# Side-chain replacements in a minibinder against a universal stress protein

The target is a universal stress protein from Pseudomonadota.

Target sequence: MYKKILVAVDISEADVTQLALDAAVALAKVAQDAQLRLINVQPLVPVAFIDYIPPNFDEEMREATEKDLAGLRGKISYPAERVSSIVRFGAVYPEVLAEAEEWDADLIVVGSHRPTMATYLLGSNAKTIVRHAKCSVLVVRK

Starting binder sequence: NKKLKKKIKILKEFIIWLQKQIKRFRRAIEKNPGVFKGSNKKKIAILEKVLERTKKALEEVEEELAEEQ

Structure prediction before any mutation:
């Protein structure tokens, strides 16, 4: 059974995110002591634009995002002491993969951003995570 | 002036990048009424301040280039 479940959260796709959270919670409940971690990846400002960025930009974006994640954690029907969250900056799939490795996740749960595209079976982030992950991946589709 | 033209190109690219991020968060509010609405509005406000500053900086550089003709 899965003991350390990393859930990729996309705040622009709340219904897909909720499906991913529900699946992760259901799996966590099968294991009596599973840990859940929510991860959101914020865009890192490209280096070319660094001279035009206010010095506190990343921290303000982080704080706003952490508030989103706290709201999601408050709605999860699972012991709060077993749920954590993290905000990373960068590209979604490298940061999700890095967190999974650093936290020693045994499952990554991701939603598909583009389930209706005729030429794509998986969104680009989900496809890359499945290809490169060292642990199991659950792709939740709408 | 190559230096000013390069600045203009970078500022225009940054404006496009900022508008893309704002659009993403606006879509999130539209798709998910009541969920993350407050925090997505805060993120939009942060990005809109940077966008306004960047547009103003672009105007200044464009005026500087025009004055050197």
């Amino acid at each position: 059974m899965y003991k350390k479940i990393l859930v990729a959260v996309d705040i622009s796709e709340a219904d897909v995110t909720q499906l991913a959270l529900d699946a992760a919670v259901a799996l966590a409940k099968v294991a009596q002591d599973a840990q859940l971690r929510l991860i959101n990846v914020q865009p890192l400002v490209p280096v070319a634009f660094i001279d035009y960025i206010p010095p506190n930009f990343d921290e303000e974006m982080r704080e706003a995002t952490e508030k989103d994640l706290a709201g999601l954690r408050g709605k999860i029907s699972y012991p709060a002491e077993r749920v954590s969250s993290i905000v990373r900056f960068g590209a979604v799939y490298p940061e999700v993969l890095a967190e999974a490795e650093e936290w020693d996740a045994d499952l990554i749960v991701v939603g598909s951003h583009r389930p209706t595209m005729a030429t794509y079976l998986l969104g680009s982030n989900a496809k890359t995570i499945v290809r490169h992950a060292k642990c199991s991946v659950l792709v939740v589709r709408k | 002036n190559k230096k000013l033209k390069k600045k203009i190109k970078i500022l225009k690219e940054f404006i496009i990048w900022l508008q893309k991020q704002i659009k993403r968060f606006r879509r999130a509010i539209e798709k998910n009424p009541g969920v993350f609405k407050g925090s997505n509005k805060k993120k939009i406000a942060i990005l809109e301040k940077v966008l306004e500053r960047t547009k103003k900086a672009l105007e200044e550089v464009e005026e500087e280039l025009a004055e050197e003709q």

All structures and binding changes described here are a model's predictions, and none was measured.

## The loop and the second helix

The first variant combined F36Y, in the binder's loop, with I46W, in its second helix, and was computed to be unfavorable. Y36 kept the phenylalanine's contacts with target I11, D68 and L72 and added A14. W46 stayed against target F57 and E60 but traded M61 for P54 and N56, while binder K43 stopped packing against target T65. The bulky tryptophan may have fitted poorly, though the two replacements cannot be separated. The starting design remained the parent, the best design so far and the base for the next variant.

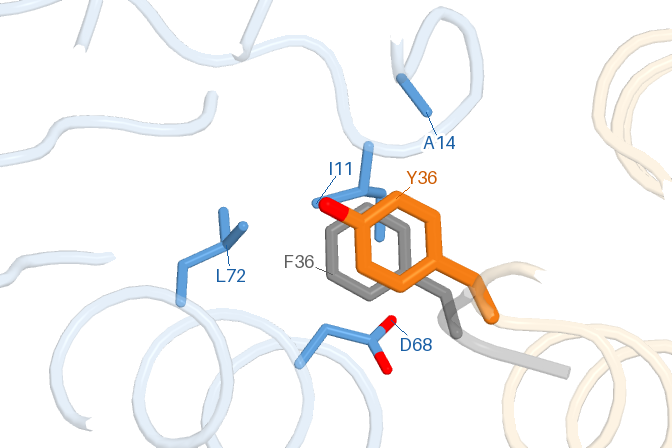
F36Y beside target I11, A14, D68 and L72, with the old side chain gray, the new one orange and the target's residues blue. Each close-up shows one of several predicted models, with close polar atoms joined by dashes; the text goes by what most predictions agree on, which may be fewer bonds.

With F36M and K43Y, computed binding went down. In the second helix, K43 had lain along target M61, A64 and T65, with a hydrogen bond to T65 and a salt bridge to D68. Tyrosine hydrogen-bonded to target Q42 and T65 but had no charge to offer D68. M36 reached target V9 and lost L72, and binder F25 lost target M61. Giving up both a charge pair and hydrophobic contacts was a plausible cost, and neither replacement was kept.

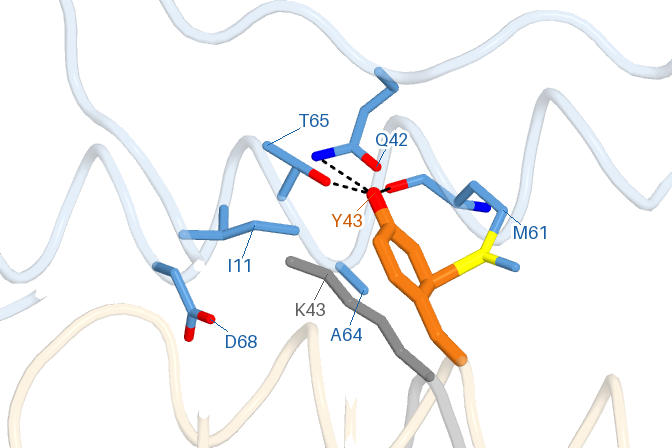
K43Y with target Q42, M61, A64, T65 and D68.

A variant carrying I10S and E13Y in the first helix, and K43Q and V50M in the second, was far less likely to bind, by the model. In the parent, I10 had touched target F49 and Y52, E13 had touched F49, K43 had paired with D68, and V50 had rested against P54. The model could not place the variant reliably, so there were no new contacts to compare. Removing a hydrophobic side chain and a salt bridge at once may have been too much, and the parent stayed.

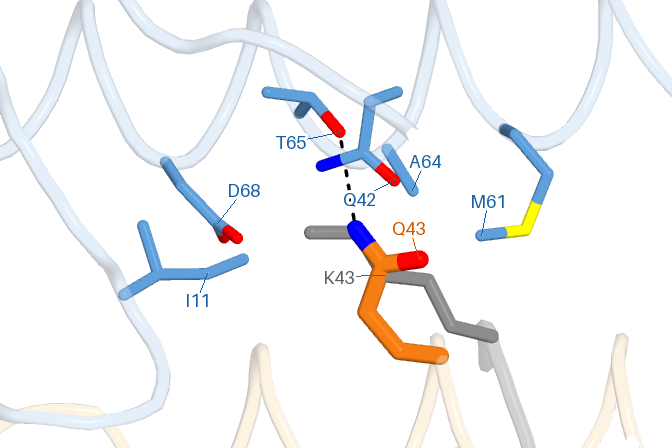
K43Q with target I11, Q42, M61, A64, T65 and D68.

Computed binding went up with V35W in the loop and L47T in the second helix. V35 had only grazed target A14, whereas tryptophan lay against A14, T17 and L72 and hydrogen-bonded to the backbone of I11. Position 47 moved away from close contact, as threonine merely brushed target F57, which leucine had pressed against. The added loop contacts offered one explanation, but neither replacement was tested alone. This variant became the parent.

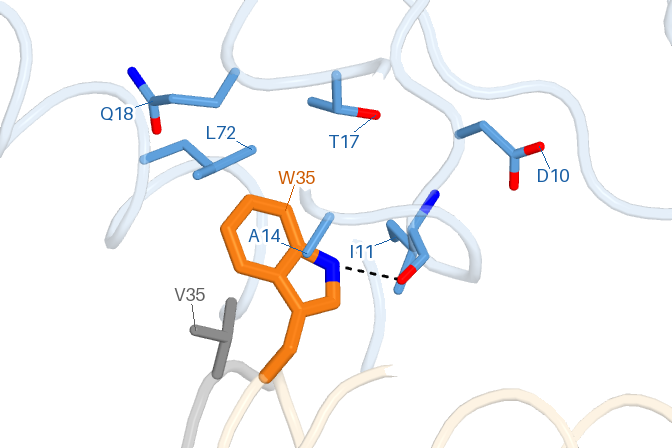
V35W among target D10, I11, A14, T17, Q18 and L72.

Pairing E13N with K43L was computed to be unfavorable. Binder N13 touched target F49 just as glutamate had. L43 preserved the contacts with target M61 and A64 but could form neither the hydrogen bond to T65 nor the salt bridge to D68. Binder W35 also lost its bond to the target backbone. This suggested that lysine's charged tip mattered beyond its hydrocarbon stem, and the variant was set aside.

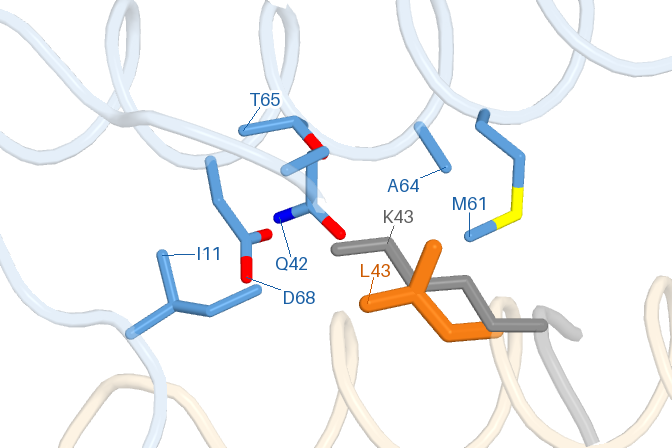
K43L with target M61, A64, T65 and D68.

## Contacts along both helices and the loop

R24Y, in the first helix, together with I46L left computed binding about the same. R24 had scarcely reached target P43, while tyrosine hydrogen-bonded to D10 and touched S12. Of the three target residues around I46 (F57, E60 and M61), leucine retained only E60. A gain on one helix may have offset a loss on the other. The parent was unchanged.

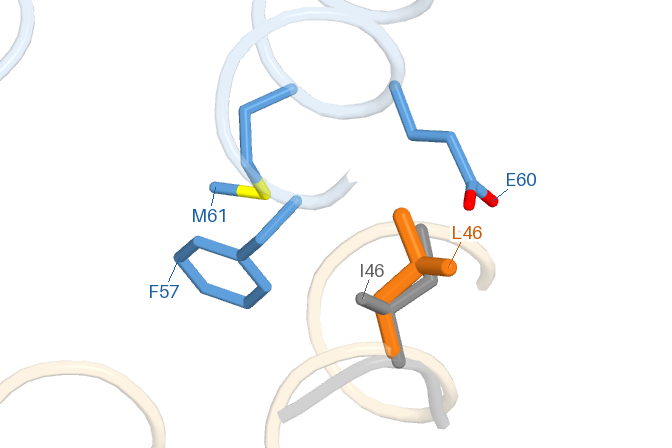
I46L near target F57, E60 and M61.

The variant with I10V, E13R, Q21Y and F36H was about as likely to bind as the parent, by the model. V10 maintained the contacts with target F49 and Y52, and R13 still touched F49 despite its reversed charge. In the first helix, Y21 met target P43, F57 and M61, where glutamine had only skimmed P43. H36 kept the phenylalanine's neighbors and added a hydrogen bond to target D68. The extra contacts brought no net predicted benefit, and none of these replacements was carried forward.

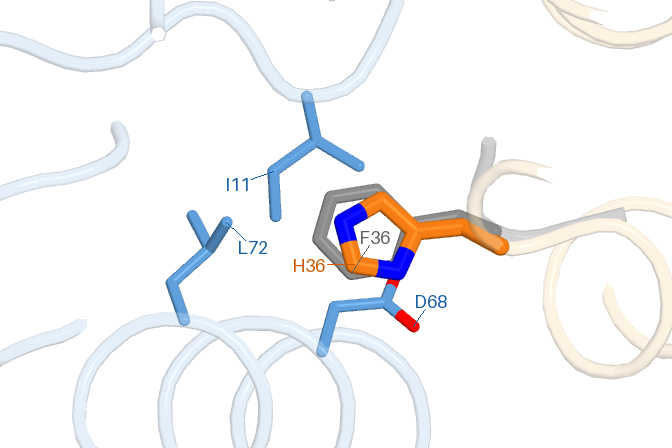
F36H with target I11, D68 and L72.

On its own, G38S was computed to be neutral and was not kept. Neither glycine nor serine at this loop position made a lasting contact with the target, so a small side chain apparently had little to gain or disturb in this pose.

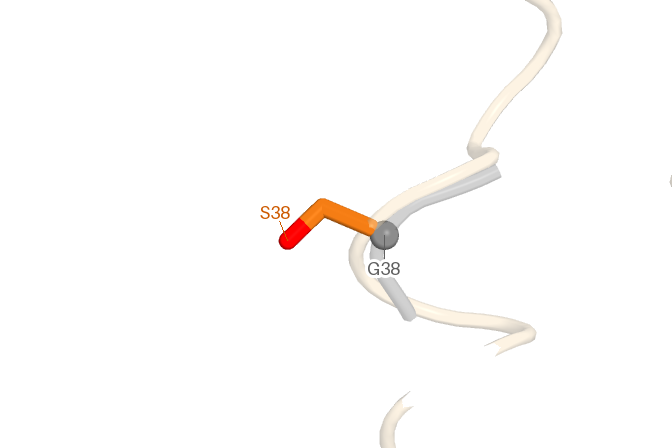
G38S, with no target residue close enough to be drawn.

## The first helix and the target's aromatic patch

E13Q made no appreciable difference to computed binding. Glutamine has nearly the shape of glutamate without the charge, and it touched target F49 in the same way. The negative charge at binder position 13 therefore seemed dispensable, and the parent stayed as it was.

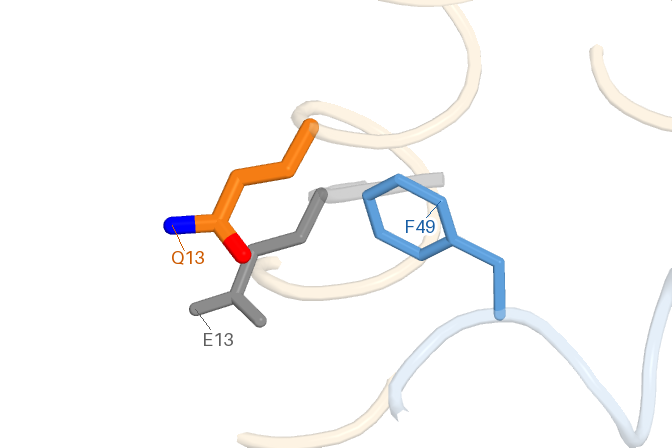
E13Q beside target F49.

The single replacement F14L made the binder more likely to bind, by the model. Leucine contacted the same target residues as phenylalanine, namely F49, Y52 and I53, and binder W17, one helical turn along, gained a contact with target F57. The smaller side chain may have let the helix settle more closely into this hydrophobic patch. With no other replacement involved, the predicted gain belonged to F14L, which joined the parent.

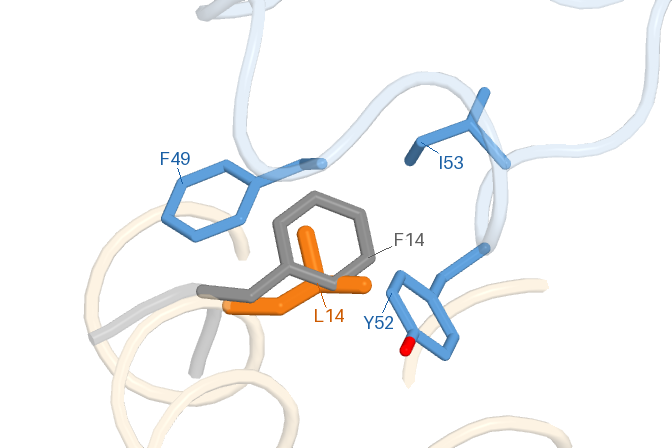
F14L against target F49, Y52 and I53.

Computed binding went down sharply with I10Y and S39R. Isoleucine had touched both target F49 and Y52, but tyrosine reached only Y52. In the loop, S39 had hydrogen-bonded to target D68, whereas arginine lay against K67 and D68 without forming a salt bridge. Binder N32 and W35 also lost hydrogen bonds to the target backbone. The larger side chains may have disturbed two parts of the interface at once, and both were discarded.

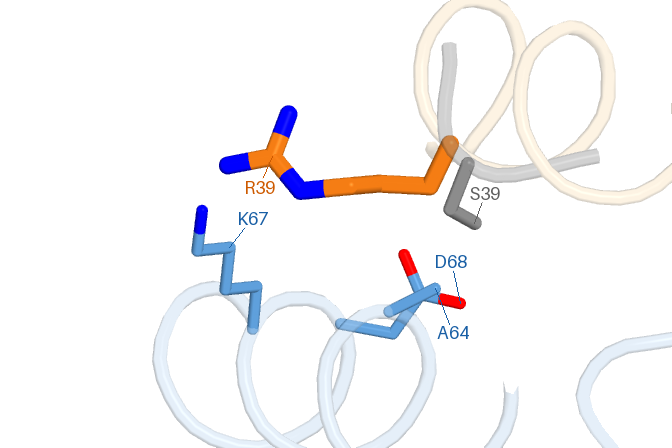
S39R near target A64, K67 and D68.

A variant combining E13Y, K31Y, T47M and V50I was computed to be unfavorable. In the loop, K31 had formed a salt bridge with target E13, and tyrosine found no stable partner. Binder Y13 still touched target F49, M47 met F57, and I50 kept valine's contacts with P54 and F57. Elsewhere, binder W17 lost target F57 and binder I46 lost M61, although Q21 and F25 each picked up a contact. The missing salt bridge or the rearranged hydrophobic contacts could have been responsible. The parent was retained.

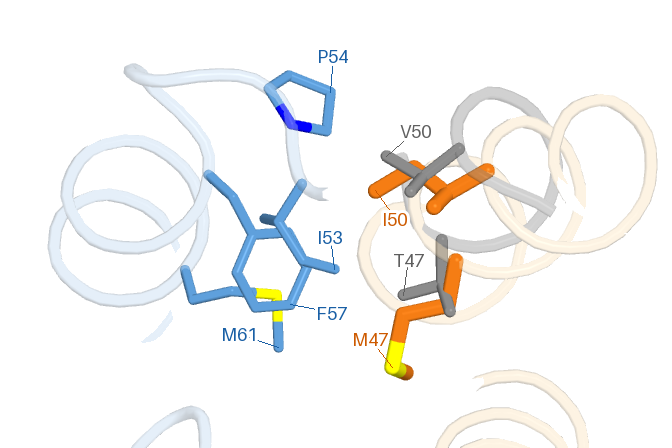
V50I and T47M with target I53, P54, F57 and M61.

## The loop and its neighbors

With W35Q, computed binding held about level. Glutamine gave up the hydrogen bond to the backbone of target I11 and the contacts with T17 and L72, and it only grazed A14. The contacts did not explain why this cost so little, which cautioned against crediting the tryptophan for the earlier gain from V35W and L47T. W35 stayed in the parent.

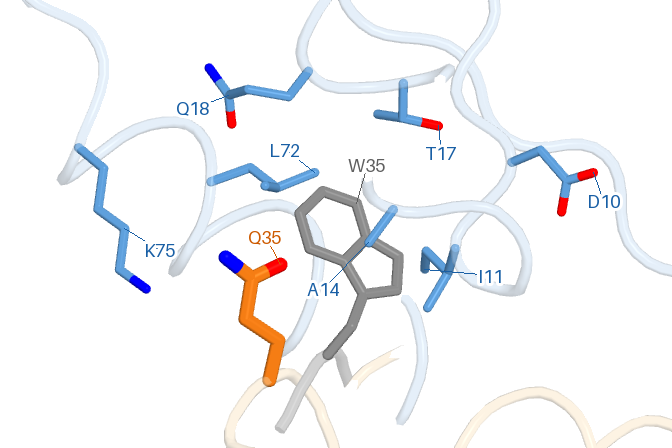
W35Q with target I11, A14, T17 and L72.

K31R was also computed to be neutral. Arginine preserved the salt bridge to target E13, though it no longer packed against that residue as lysine had. Either positive side chain seemed adequate, and lysine remained.

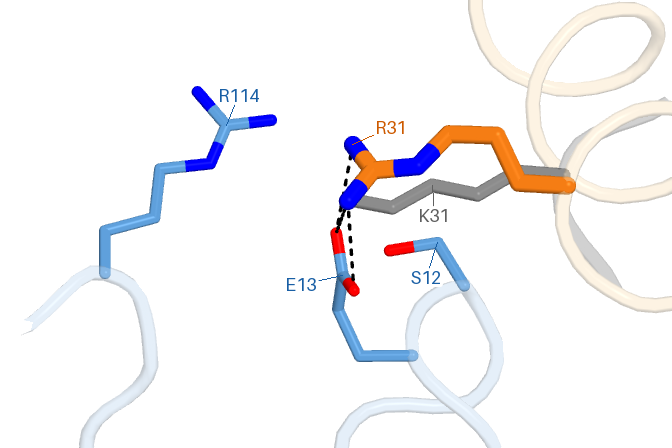
K31R near target S12, E13 and R114.

Together, E13D, W35R, F36L and S39L were computed to be favorable. The binder shifted on the target. R35 left the tryptophan's site, formed a salt bridge with target D22, hydrogen-bonded to Q18, and engaged K75 through both contact and a backbone hydrogen bond. L36 moved away from target I11 and D68 to lie against A14, T17 and Q18, keeping L72 and thus taking over much of the surface W35 had covered. L39 rested against target D68 in place of serine's hydrogen bond, while the backbone of binder N40 now bonded to D68. Binder D13 stayed beside target F49.

The shift also removed two hydrogen bonds from binder N32 and brought binder K31 near the like-charged target R114. The loop appeared to have found a better overall match, with leucine on a largely nonpolar surface and arginine at an acidic one, but no replacement could be credited individually. All four entered the parent.

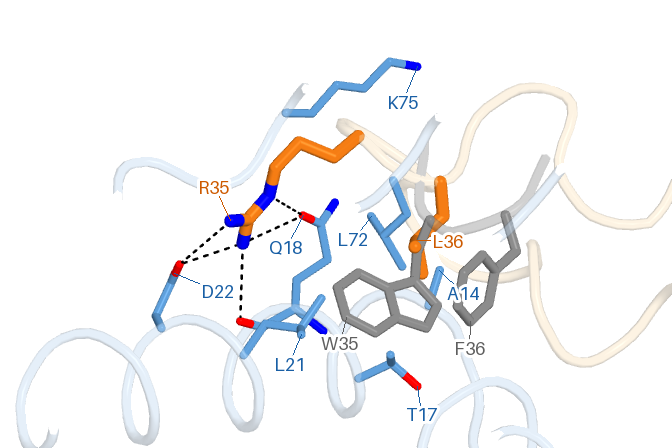
W35R and F36L with target A14, T17, Q18, D22, L72 and K75, the old binder laid onto the new pose.

G38S and N40H, both in the loop, made the binder much less likely to bind, by the model. G38 had lightly touched target D68, and serine made no lasting contact. H40 turned to target I11 and lost the backbone hydrogen bond to D68. Binder R35 lost its bond to target K75, although binder K43 regained a salt bridge with D68. G38S had been harmless before, which pointed toward N40H, but the shifted loop may also have depended more on glycine's flexibility. Neither was kept.

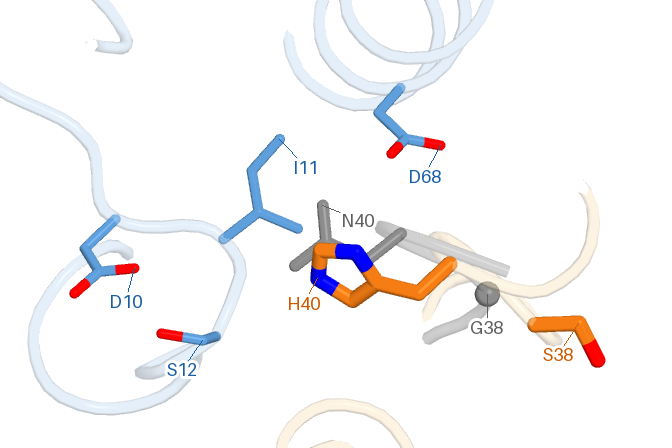
N40H and G38S with target D10, I11, S12 and D68.

Computed binding was essentially unchanged by D13S and E30F. Binder S13 continued to touch target F49. In the loop, E30 had sat close to the like-charged target E13 and shared a backbone hydrogen bond with A14, whereas phenylalanine only brushed A14. The K31 salt bridge to target E13 and a hydrogen bond from R35 to target Q18 disappeared, as did the approach of K31 to target R114. Less repulsion may have balanced the lost bonds, and the parent stood.

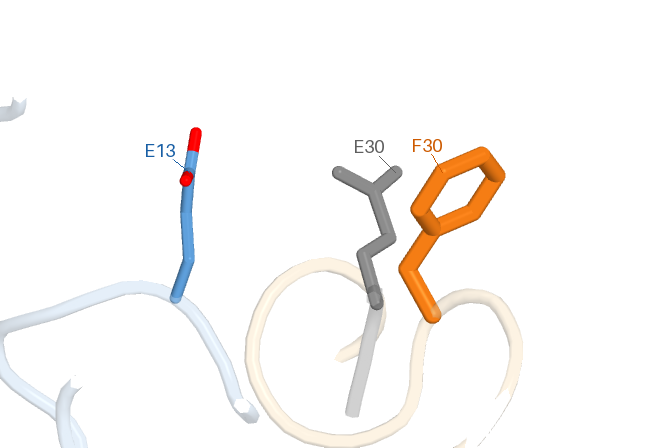
E30F near target E13.

The combination of F25Y, L36D, L39E and K43E was computed to be unfavorable. In the first helix, Y25 kept the contact with target M61 and added a hydrogen bond to Q42. D36, however, lost leucine's contacts with target A14, T17, Q18 and L72, and E39 only skimmed D68 and its surroundings. K43 had hydrogen-bonded to target Q42 and T65, while E43 bonded to the T65 backbone and placed a negative charge near D68. Acidic side chains probably suited neither the nonpolar surface nor the neighboring aspartate, and the variant was dropped.

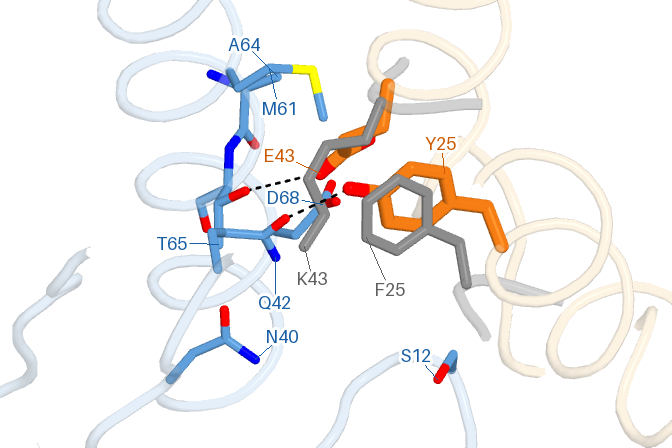
K43E and F25Y with target Q42, M61, A64, T65 and D68.

## The interface as a whole

The best design carried E13D, F14L, V35R, F36L, S39L and L47T relative to the start. It was far more likely to bind than the starting design, by the model, and its interface was predicted with confidence.

Final binder sequence: NKKLKKKIKILKDLIIWLQKQIKRFRRAIEKNPGRLKGLNKKKIAITEKVLERTKKALEEVEEELAEEQ

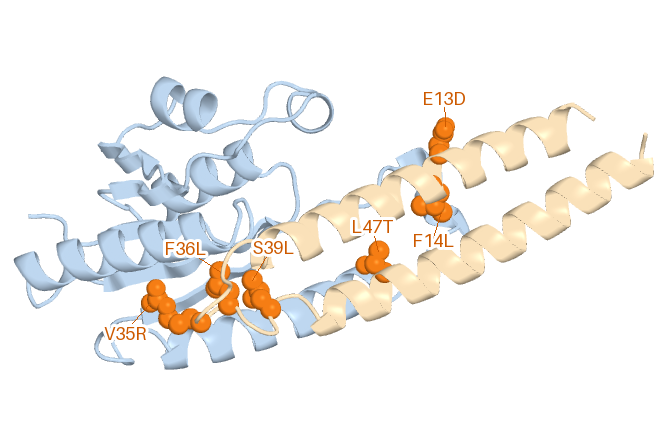
The whole final complex, with the target pale blue, the binder pale orange and the side chains that differ from the start as orange spheres.

The predictions favored a hydrophobic face on the first helix, with binder I10, L11, L14 and W17 covering the target stretch from P43 to F57, especially F49 and Y52. Leucine was preferred to phenylalanine at position 14. At position 10, valine was tolerated, while serine and tyrosine appeared only in variants with large predicted losses. Position 13 accepted varied polar side chains.

Binder F25, I46 and V50 continued the hydrophobic surface over target M61, F57 and P54. Lysine was the favored residue at position 43, where it could reach target Q42, T65 or D68 depending on the pose. Every variant that replaced it fared worse, although each carried other replacements too.

In the loop, the predictions favored a positive residue at 31 near target E13, and the combination of R35 toward D22, L36 against A14, T17 and L72, and L39 beside D68, with G38 and N40 left intact. They argued against putting acidic residues at 36, 39 and 43 together, and against assuming that a larger side chain or an extra contact would improve the fit.